Researcher: The target is an SMI1/KNR4 family protein from Prevotella: MFTKTAKAIVQEDIANLEQITGYKLPQDFISQYITFNGGVPEKSLFCDTEDEEEGYEISFYLPIKHYSNDLGEMKIEKSYAKLTSVNVPSHYLPFAVDWGGNYFAIDLQSGNIVLLFMDLGEFTEDCVEYLAESYSEFVENLVKAED

The starting design is a 94-residue minibinder: MEIKEYRADGNRYLFVFDVEVDGEIYRVELSLLIEQKGSYFLVHASAFVTDSKGNEILIKMNALEVPVEGTDEEDVKLLAKHIRYYLYYFIKRR

In silico complex, binder last:
Amino acid sequence: MFTKTAKAIVQEDIANLEQITGYKLPQDFISQYITFNGGVPEKSLFCDTEDEEEGYEISFYLPIKHYSNDLGEMKIEKSYAKLTSVNVPSHYLPFAVDWGGNYFAIDLQSGNIVLLFMDLGEFTEDCVEYLAESYSEFVENLVKAED
Amino acid sequence: MEIKEYRADGNRYLFVFDVEVDGEIYRVELSLLIEQKGSYFLVHASAFVTDSKGNEILIKMNALEVPVEGTDEEDVKLLAKHIRYYLYYFIKRR
Repeated sequence: MFTKTAKAIVQEDIANLEQITGYKLPQDFISQYITFNGGVPEKSLFCDTEDEEEGYEISFYLPIKHYSNDLGEMKIEKSYAKLTSVNVPSHYLPFAVDWGGNYFAIDLQSGNIVLLFMDLGEFTEDCVEYLAESYSEFVENLVKAED
Repeated sequence: MEIKEYRADGNRYLFVFDVEVDGEIYRVELSLLIEQKGSYFLVHASAFVTDSKGNEILIKMNALEVPVEGTDEEDVKLLAKHIRYYLYYFIKRR
């Protein structure tokens, strides 16, 4: 369940993004974005341990093609271009942000979901935190953050 | 999260709280400046983090375009809780 979603997209918009990255996108990711184009998730806390203090919280998902007027001027294509311009490998596709300016991303070479730390200076592979084997597994580990 | 101190002055907010990481207690002074940009908010955040030995780290975060609903005390305390998740990971990675 998402709120503050952007205008809906279609498969052609996904194909355009695939052309930009040079990779096919996972079908489970595509299915979600066709249904909800970005926005604020109800289940925002990624936690794969018993200790929720160690969880990674999503602030919002970046829309494709369109902006959500309620979430500012961020979207996947813009964030992707920004990251590649600062030497983040082009096989990382950002799709969401945390509350510190880091990006949740798909490693398009493997299908793995990672968190890209943008606050450690020059980007290296030490800035990449593995989260899940697939987008579906990532979603399965999302819980509602406690108020 | 137990907020030990909260101050608000216009659109500027100060929070003091502890973060426990791997058994060590860190004292955090979180400062927020919140600007309304039409239908969303732009948040400038910084934190002074003091470890148990008295060593200090200043964390300056990029301005965040965030989906907060408002700026009353309850809203900004929730924002501080969101930022605490990030601060936990920043401290743990050191």

Where does it sit?

Modeller: A binder loop lies against the target's Val40, Phe60, Leu71 and Trp99. A binder helix also touches Trp99 and extends across the target's Tyr56, Phe117 and the acidic Glu53, Glu57 and Asp119. All structures and binding effects here are model predictions, not experimental findings.

Researcher: The first step is Glu65Pro, at a loop residue that hydrogen-bonds to the backbone of target Glu73. What happens?

Modeller: Computed binding goes up, making this the current lead. Proline gives up the hydrogen bond and rests against target Leu71 and Met74. Its nonpolar ring probably suits those neighbours better than a charge, and may stiffen the loop.

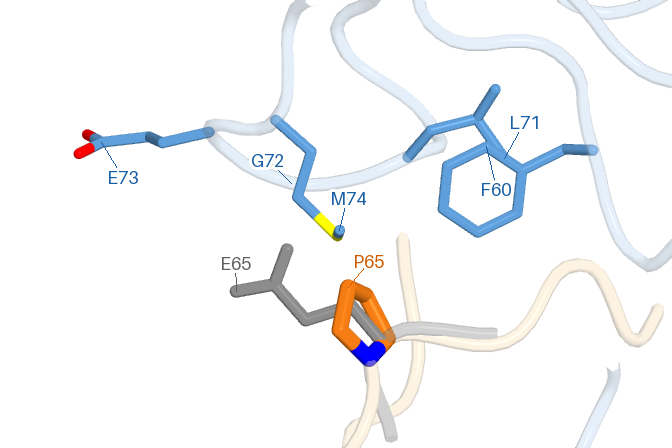
Glu65Pro near target Leu71, Glu73 and Met74, with the old side chain gray, the new one orange and target residues blue. Throughout, dashed lines are the polar contacts of just the one model drawn; the text counts only contacts that most of the models share.

Researcher: What about Leu64Ala/Arg93Met? Leu64 in the loop touches target Trp99 and Gly101, and Arg93 in the helix touches target Phe117.

Modeller: The pair is predicted to bind more weakly and is dropped. Ala64 has no lasting target contact, while Met93 still meets Phe117. Either the lost loop packing or the lost charge could be responsible.

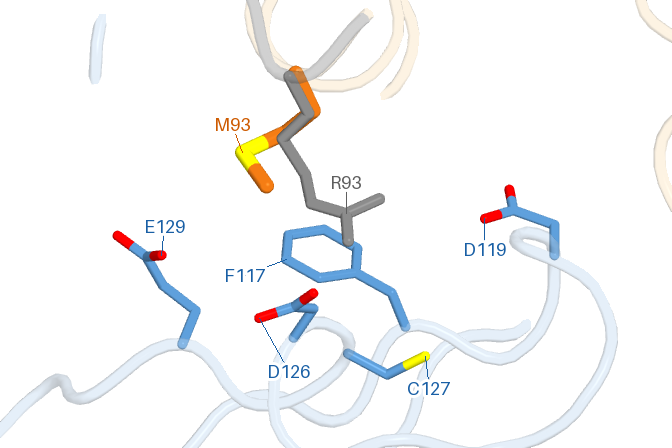
Arg93Met beside target Phe117, Asp119 and Glu129.

Researcher: In the helix, Tyr86 lies against target Gly100 and hydrogen-bonds to target Asp119. How does Tyr86Arg fare?

Modeller: The modelled interaction gets weaker, so tyrosine stays. Arginine still touches Gly100 and forms a salt bridge with Asp119, but binder Phe90 loses its contact with that aspartate. The aromatic ring may support local packing in a way a charge pair cannot replace.

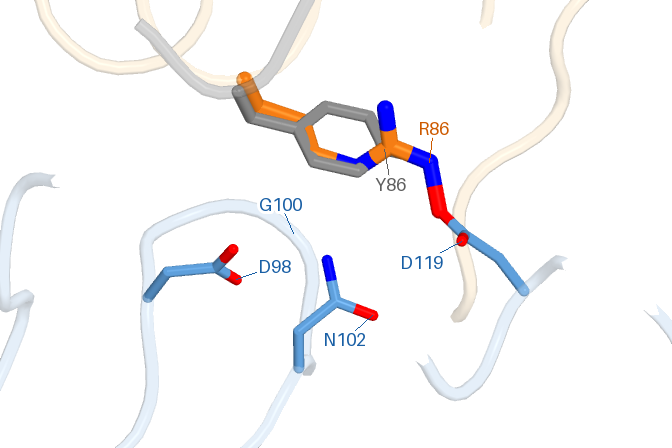
Tyr86Arg with target Gly100 and Asp119.

Researcher: And Arg93Lys, where the arginine leans on target Phe117?

Modeller: That is computed to be unfavorable, and the current lead stands. Lysine keeps the Phe117 contact and pairs with target Glu129, while binder Tyr89 loses touch with target Leu115. Positive charge alone seems insufficient; arginine's broad, flat end may fit this surface better.

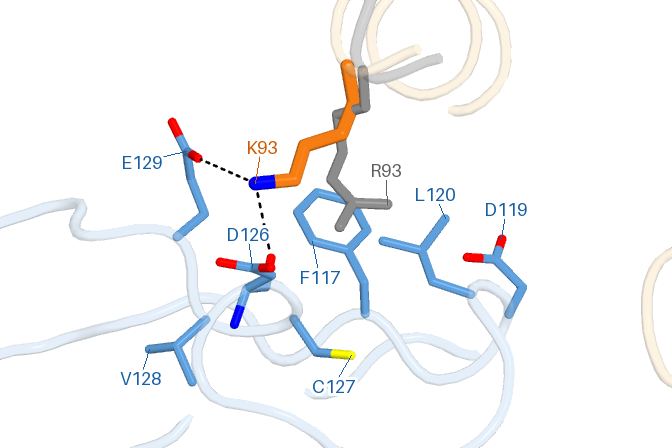
Arg93Lys among target Phe117, Asp119 and Glu129.

Researcher: Asn62 in the loop has no steady contact with the target. What does Asn62Pro do?

Modeller: The design is more likely to bind, by the model, and the mutation is carried forward. Binder Pro62 and Leu64 now touch target Gly100, and binder Pro65 reaches target Phe60. Proline restricts the backbone, which may hold the loop in a shape that fits.

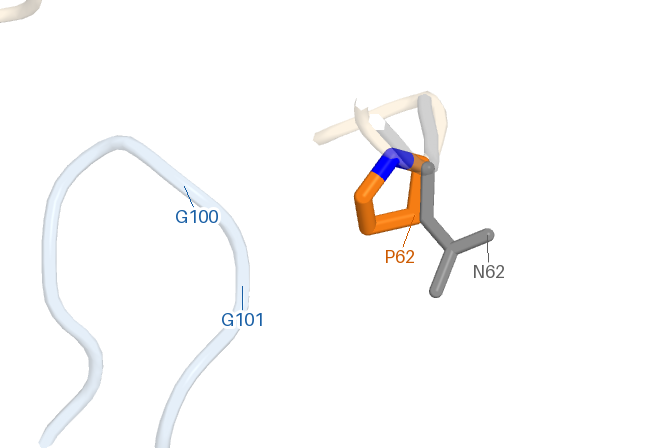
Asn62Pro next to target Gly100 and Gly101.

Researcher: In the current lead, Arg93 touches target Phe117 and forms a salt bridge with target Asp119. What follows from Arg93Ile?

Modeller: Computed binding goes down, so arginine is retained. Isoleucine meets Phe117 but cannot form the bridge. Binder Arg94 picks up target Asp119 and Leu120, apparently without compensating. Hydrophobic contact alone seems not to satisfy position 93 either.

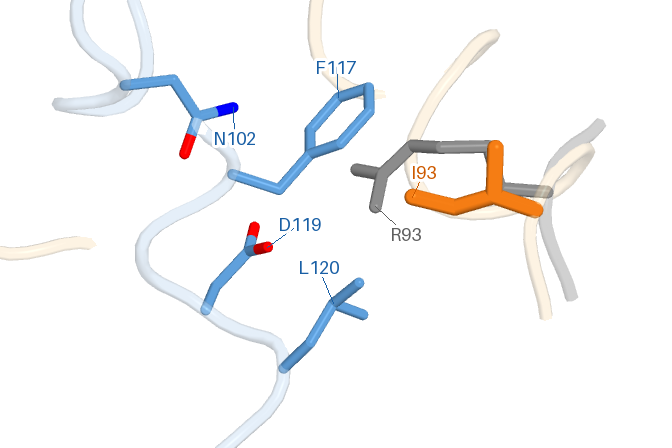
Arg93Ile with target Phe117, Asp119 and Leu120.

Researcher: His82 in the helix sits against target Glu57 and Trp99, hydrogen-bonding to the glutamate. What about His82Met?

Modeller: This variant is less likely to bind, by the model, and is set aside. Methionine touches both residues but loses the hydrogen bond. Binder Leu64, Ile83 and Tyr86 gain contact with target Trp99, while Leu64 leaves target Gly100 and Gly101. A polar partner for Glu57 probably matters more than extra packing around the tryptophan.

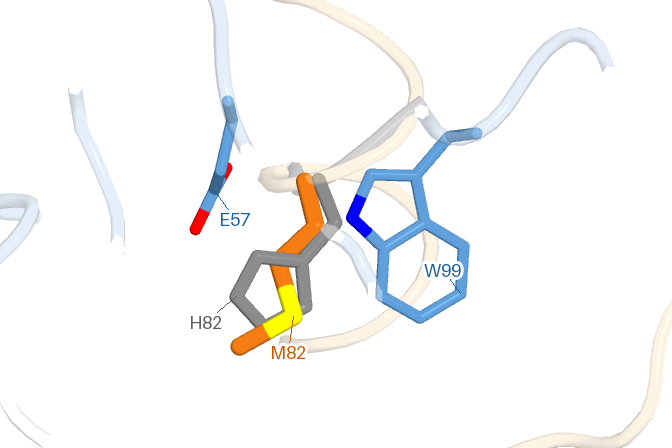
His82Met beside target Glu57 and Trp99.

Researcher: Next is Tyr89Ile. This helix tyrosine contacts target Tyr56, Leu115 and Phe117, and hydrogen-bonds to target Asp98.

Modeller: It is predicted to bind more tightly and becomes the current lead. Isoleucine keeps only the Tyr56 and Phe117 contacts, so the contacts do not explain the gain. A compact hydrophobic side chain may simply fit more easily against those rings.

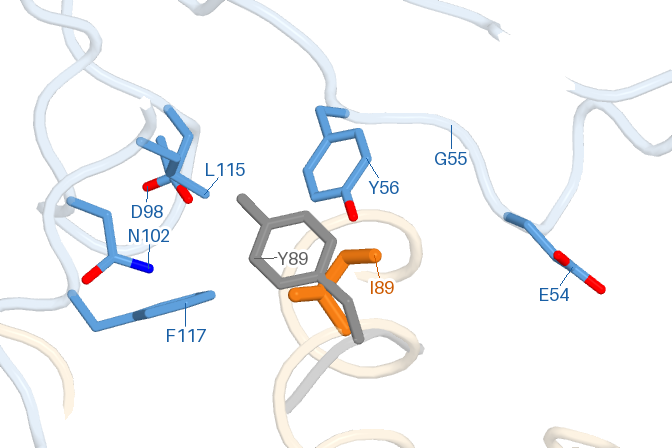
Tyr89Ile among target Tyr56, Asp98, Leu115 and Phe117.

Researcher: Phe15Val/Val68Ile changes a residue in the binder's second strand and another in the loop, neither in steady contact with the target. What is the result?

Modeller: The modelled interaction gets stronger, and both mutations are kept. Ile68 reaches target Trp99, while Val15 makes no steady contact. Binder Arg84 gains packing against target Glu53, and binder Leu78 loses target Asp147. Isoleucine's added bulk against the tryptophan is a plausible reason, but neither mutation appears alone, so the credit cannot be assigned.

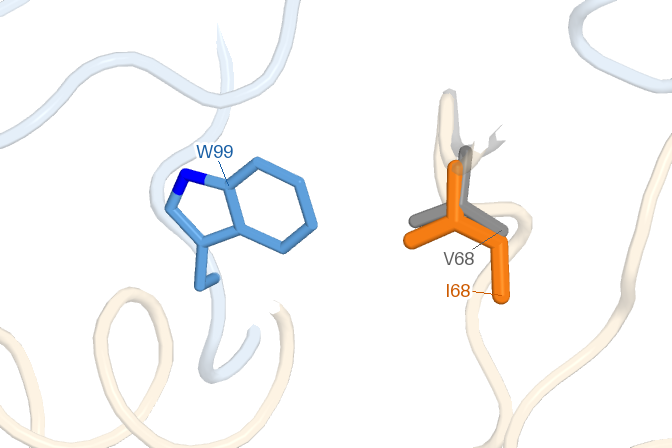
Val68Ile next to target Trp99.

Researcher: How about His82Arg? The histidine still hydrogen-bonds to target Glu57 and touches target Trp99.

Modeller: Computed binding is about the same, and histidine stays. Arginine keeps the Trp99 contact, forms salt bridges with target Glu57 and Asp147, and hydrogen-bonds to the backbone of target Glu146. Taken with methionine, this suggests that a polar bond to Glu57 matters, while further bonds to the target's tail add little.

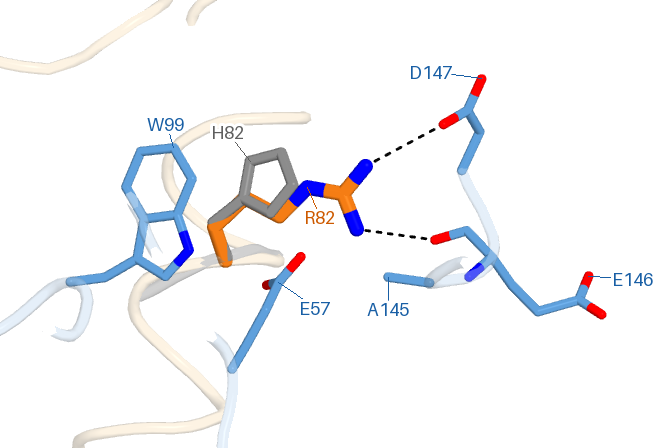
His82Arg with target Glu57, Trp99, Glu146 and Asp147.

Researcher: Tyr85 in the helix rests on target Leu45 and Glu57. What does Tyr85Arg give?

Modeller: It is predicted to bind about as tightly, leaving the current lead in place. Arginine preserves those contacts, adding a salt bridge to Glu57 and a hydrogen bond to the backbone of target Glu52. The cost of taking charged groups out of water may cancel the benefit.

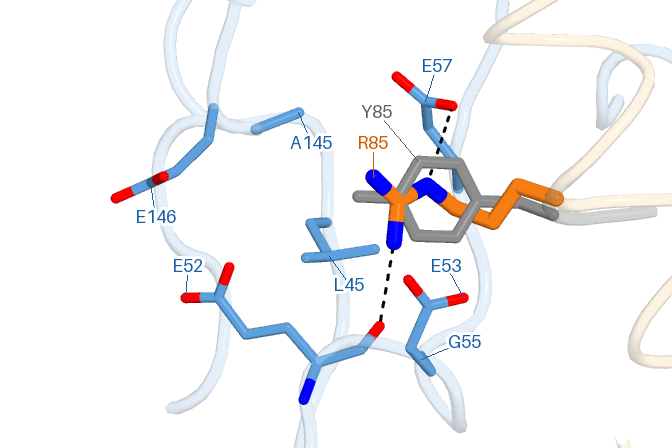
Tyr85Arg near target Leu45, Glu52 and Glu57.

Researcher: And Tyr40Leu, in the fourth strand? The tyrosine lies along target Asp70, Leu71 and Gly72.

Modeller: The modelled interaction hardly changes, so the mutation is not adopted. Leucine retains Leu71 and Gly72 but not Asp70, and binder Ser39 loses its hydrogen bond to target Asn69. The packing that both side chains provide may be all this position needs.

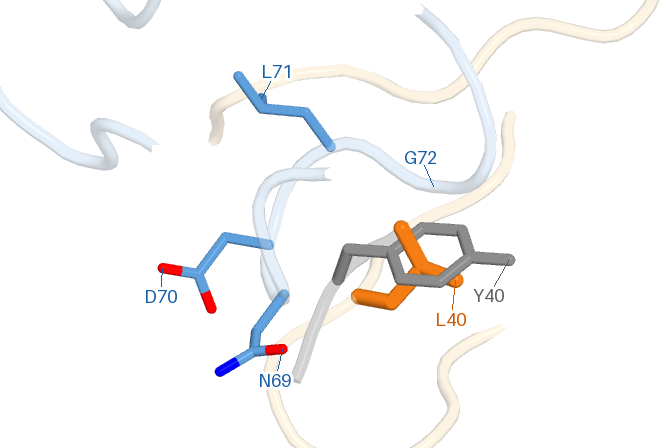
Tyr40Leu alongside target Asp70, Leu71 and Gly72.

Researcher: Pro67 in the loop touches target Lys4, Val40 and Trp99. What happens with Pro67Tyr?

Modeller: Computed binding falls, and proline stays. Tyrosine touches only Lys4, although binder Pro62 regains a contact with target Gly100 that had lapsed. The larger ring probably cannot fit where proline nestles against Val40 and Trp99.

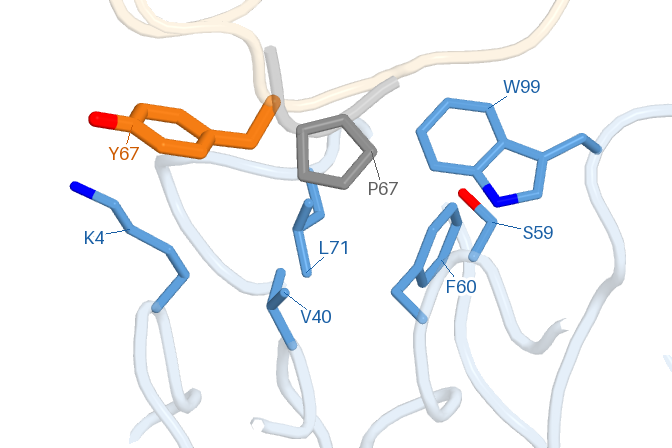
Pro67Tyr among target Lys4, Val40 and Trp99.

Researcher: And Pro67Phe, starting from those same proline contacts?

Modeller: It too is computed to be unfavorable and is dropped. Phenylalanine likewise keeps only target Lys4. Tyrosine's hydroxyl is therefore unlikely to be the cause; aromatic bulk or the loss of proline's backbone constraint would account for both results.

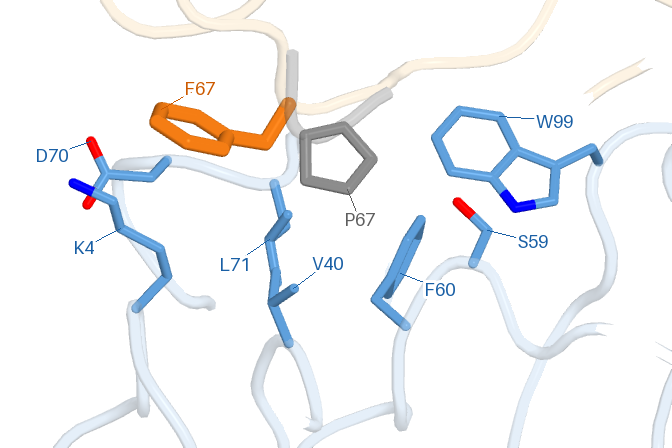
Pro67Phe with target Lys4, Val40 and Trp99.

Researcher: Ile83Glu/Arg93Lys changes the helix. Ile83 only grazes target Trp99, while Arg93 touches target Phe117 and Leu120 and pairs with target Asp119. How does it compare?

Modeller: It is about as likely to bind, by the model, and neither mutation is kept. Glu83 settles against Trp99. Lys93 keeps Phe117, loses Leu120 and switches its salt bridge to target Glu129. Since Arg93Lys alone lowers computed binding in an earlier design, Glu83 may offset it, though the changed background leaves that uncertain.

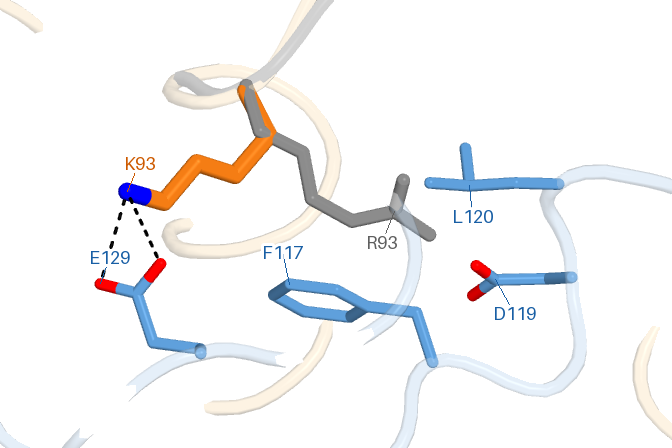
Arg93Lys beside target Phe117, Asp119, Leu120 and Glu129.

Researcher: Ser39, in a binder loop, hydrogen-bonds to the backbone of target Asn69. What about Ser39Gly?

Modeller: Computed binding stays roughly level, and serine remains. Glycine only brushes target Asn69 and Asp70, and binder Tyr88 loses contact with target Glu53. The hydrogen bond seems to contribute little, perhaps because water can replace it.

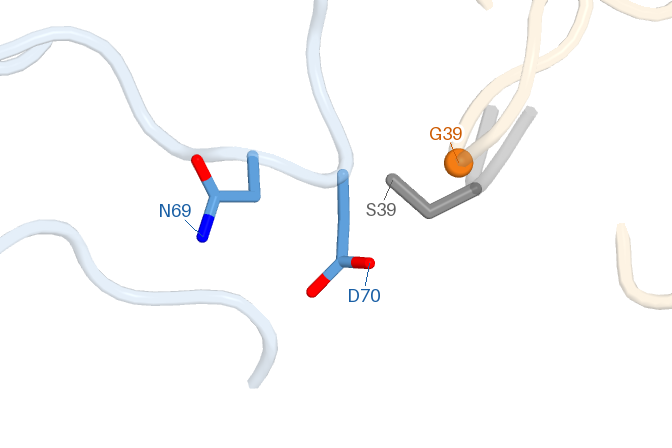
Ser39Gly near target Asn69 and Asp70.

Researcher: Which design comes out best overall?

Modeller: The one carrying Phe15Val/Asn62Pro/Glu65Pro/Val68Ile/Tyr89Ile. By the model it is far more likely to bind than the start, and its interface is predicted with confidence. Its sequence is: MEIKEYRADGNRYLVVFDVEVDGEIYRVELSLLIEQKGSYFLVHASAFVTDSKGNEILIKMPALPVPIEGTDEEDVKLLAKHIRYYLYIFIKRR

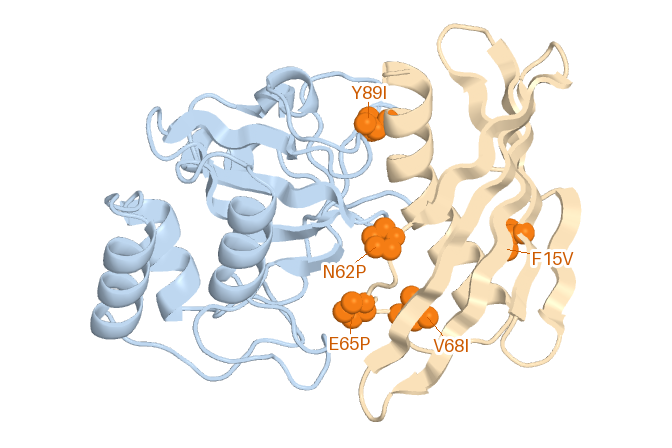
The whole final complex, with the target pale blue, the binder pale orange and side chains that differ from the start as orange spheres.

Researcher: So what does this target want from a binder?

Modeller: The predictions favor a proline-rich, nonpolar loop. Binder Pro65 lies against target Phe60, Leu71 and Met74, binder Val66, Pro67 and Ile68 gather around target Trp99, and binder Leu64 covers target Gly100 and Gly101. Proline is also favored at 62, perhaps for loop shape, since its own contact does not persist.

Along the helix, they favor histidine or arginine at 82 as a polar partner for target Glu57, tyrosine at 86 for target Gly100 and Asp119, a compact isoleucine at 89 against target Tyr56 and Phe117, and arginine at 93 spanning target Phe117 and Asp119. Binder positions 39, 40 and 85 tolerate the replacements tried.

The predictions argue against aromatic rings at 67, methionine at 82, arginine at 86, and lysine or isoleucine alone at 93. Shrinking Leu64 is suspect too, though not isolated. Despite the acidic site, none of the steps that introduce an arginine or lysine raises computed binding; the predicted gains come with nonpolar side chains that seem to fit the surface or shape the loop.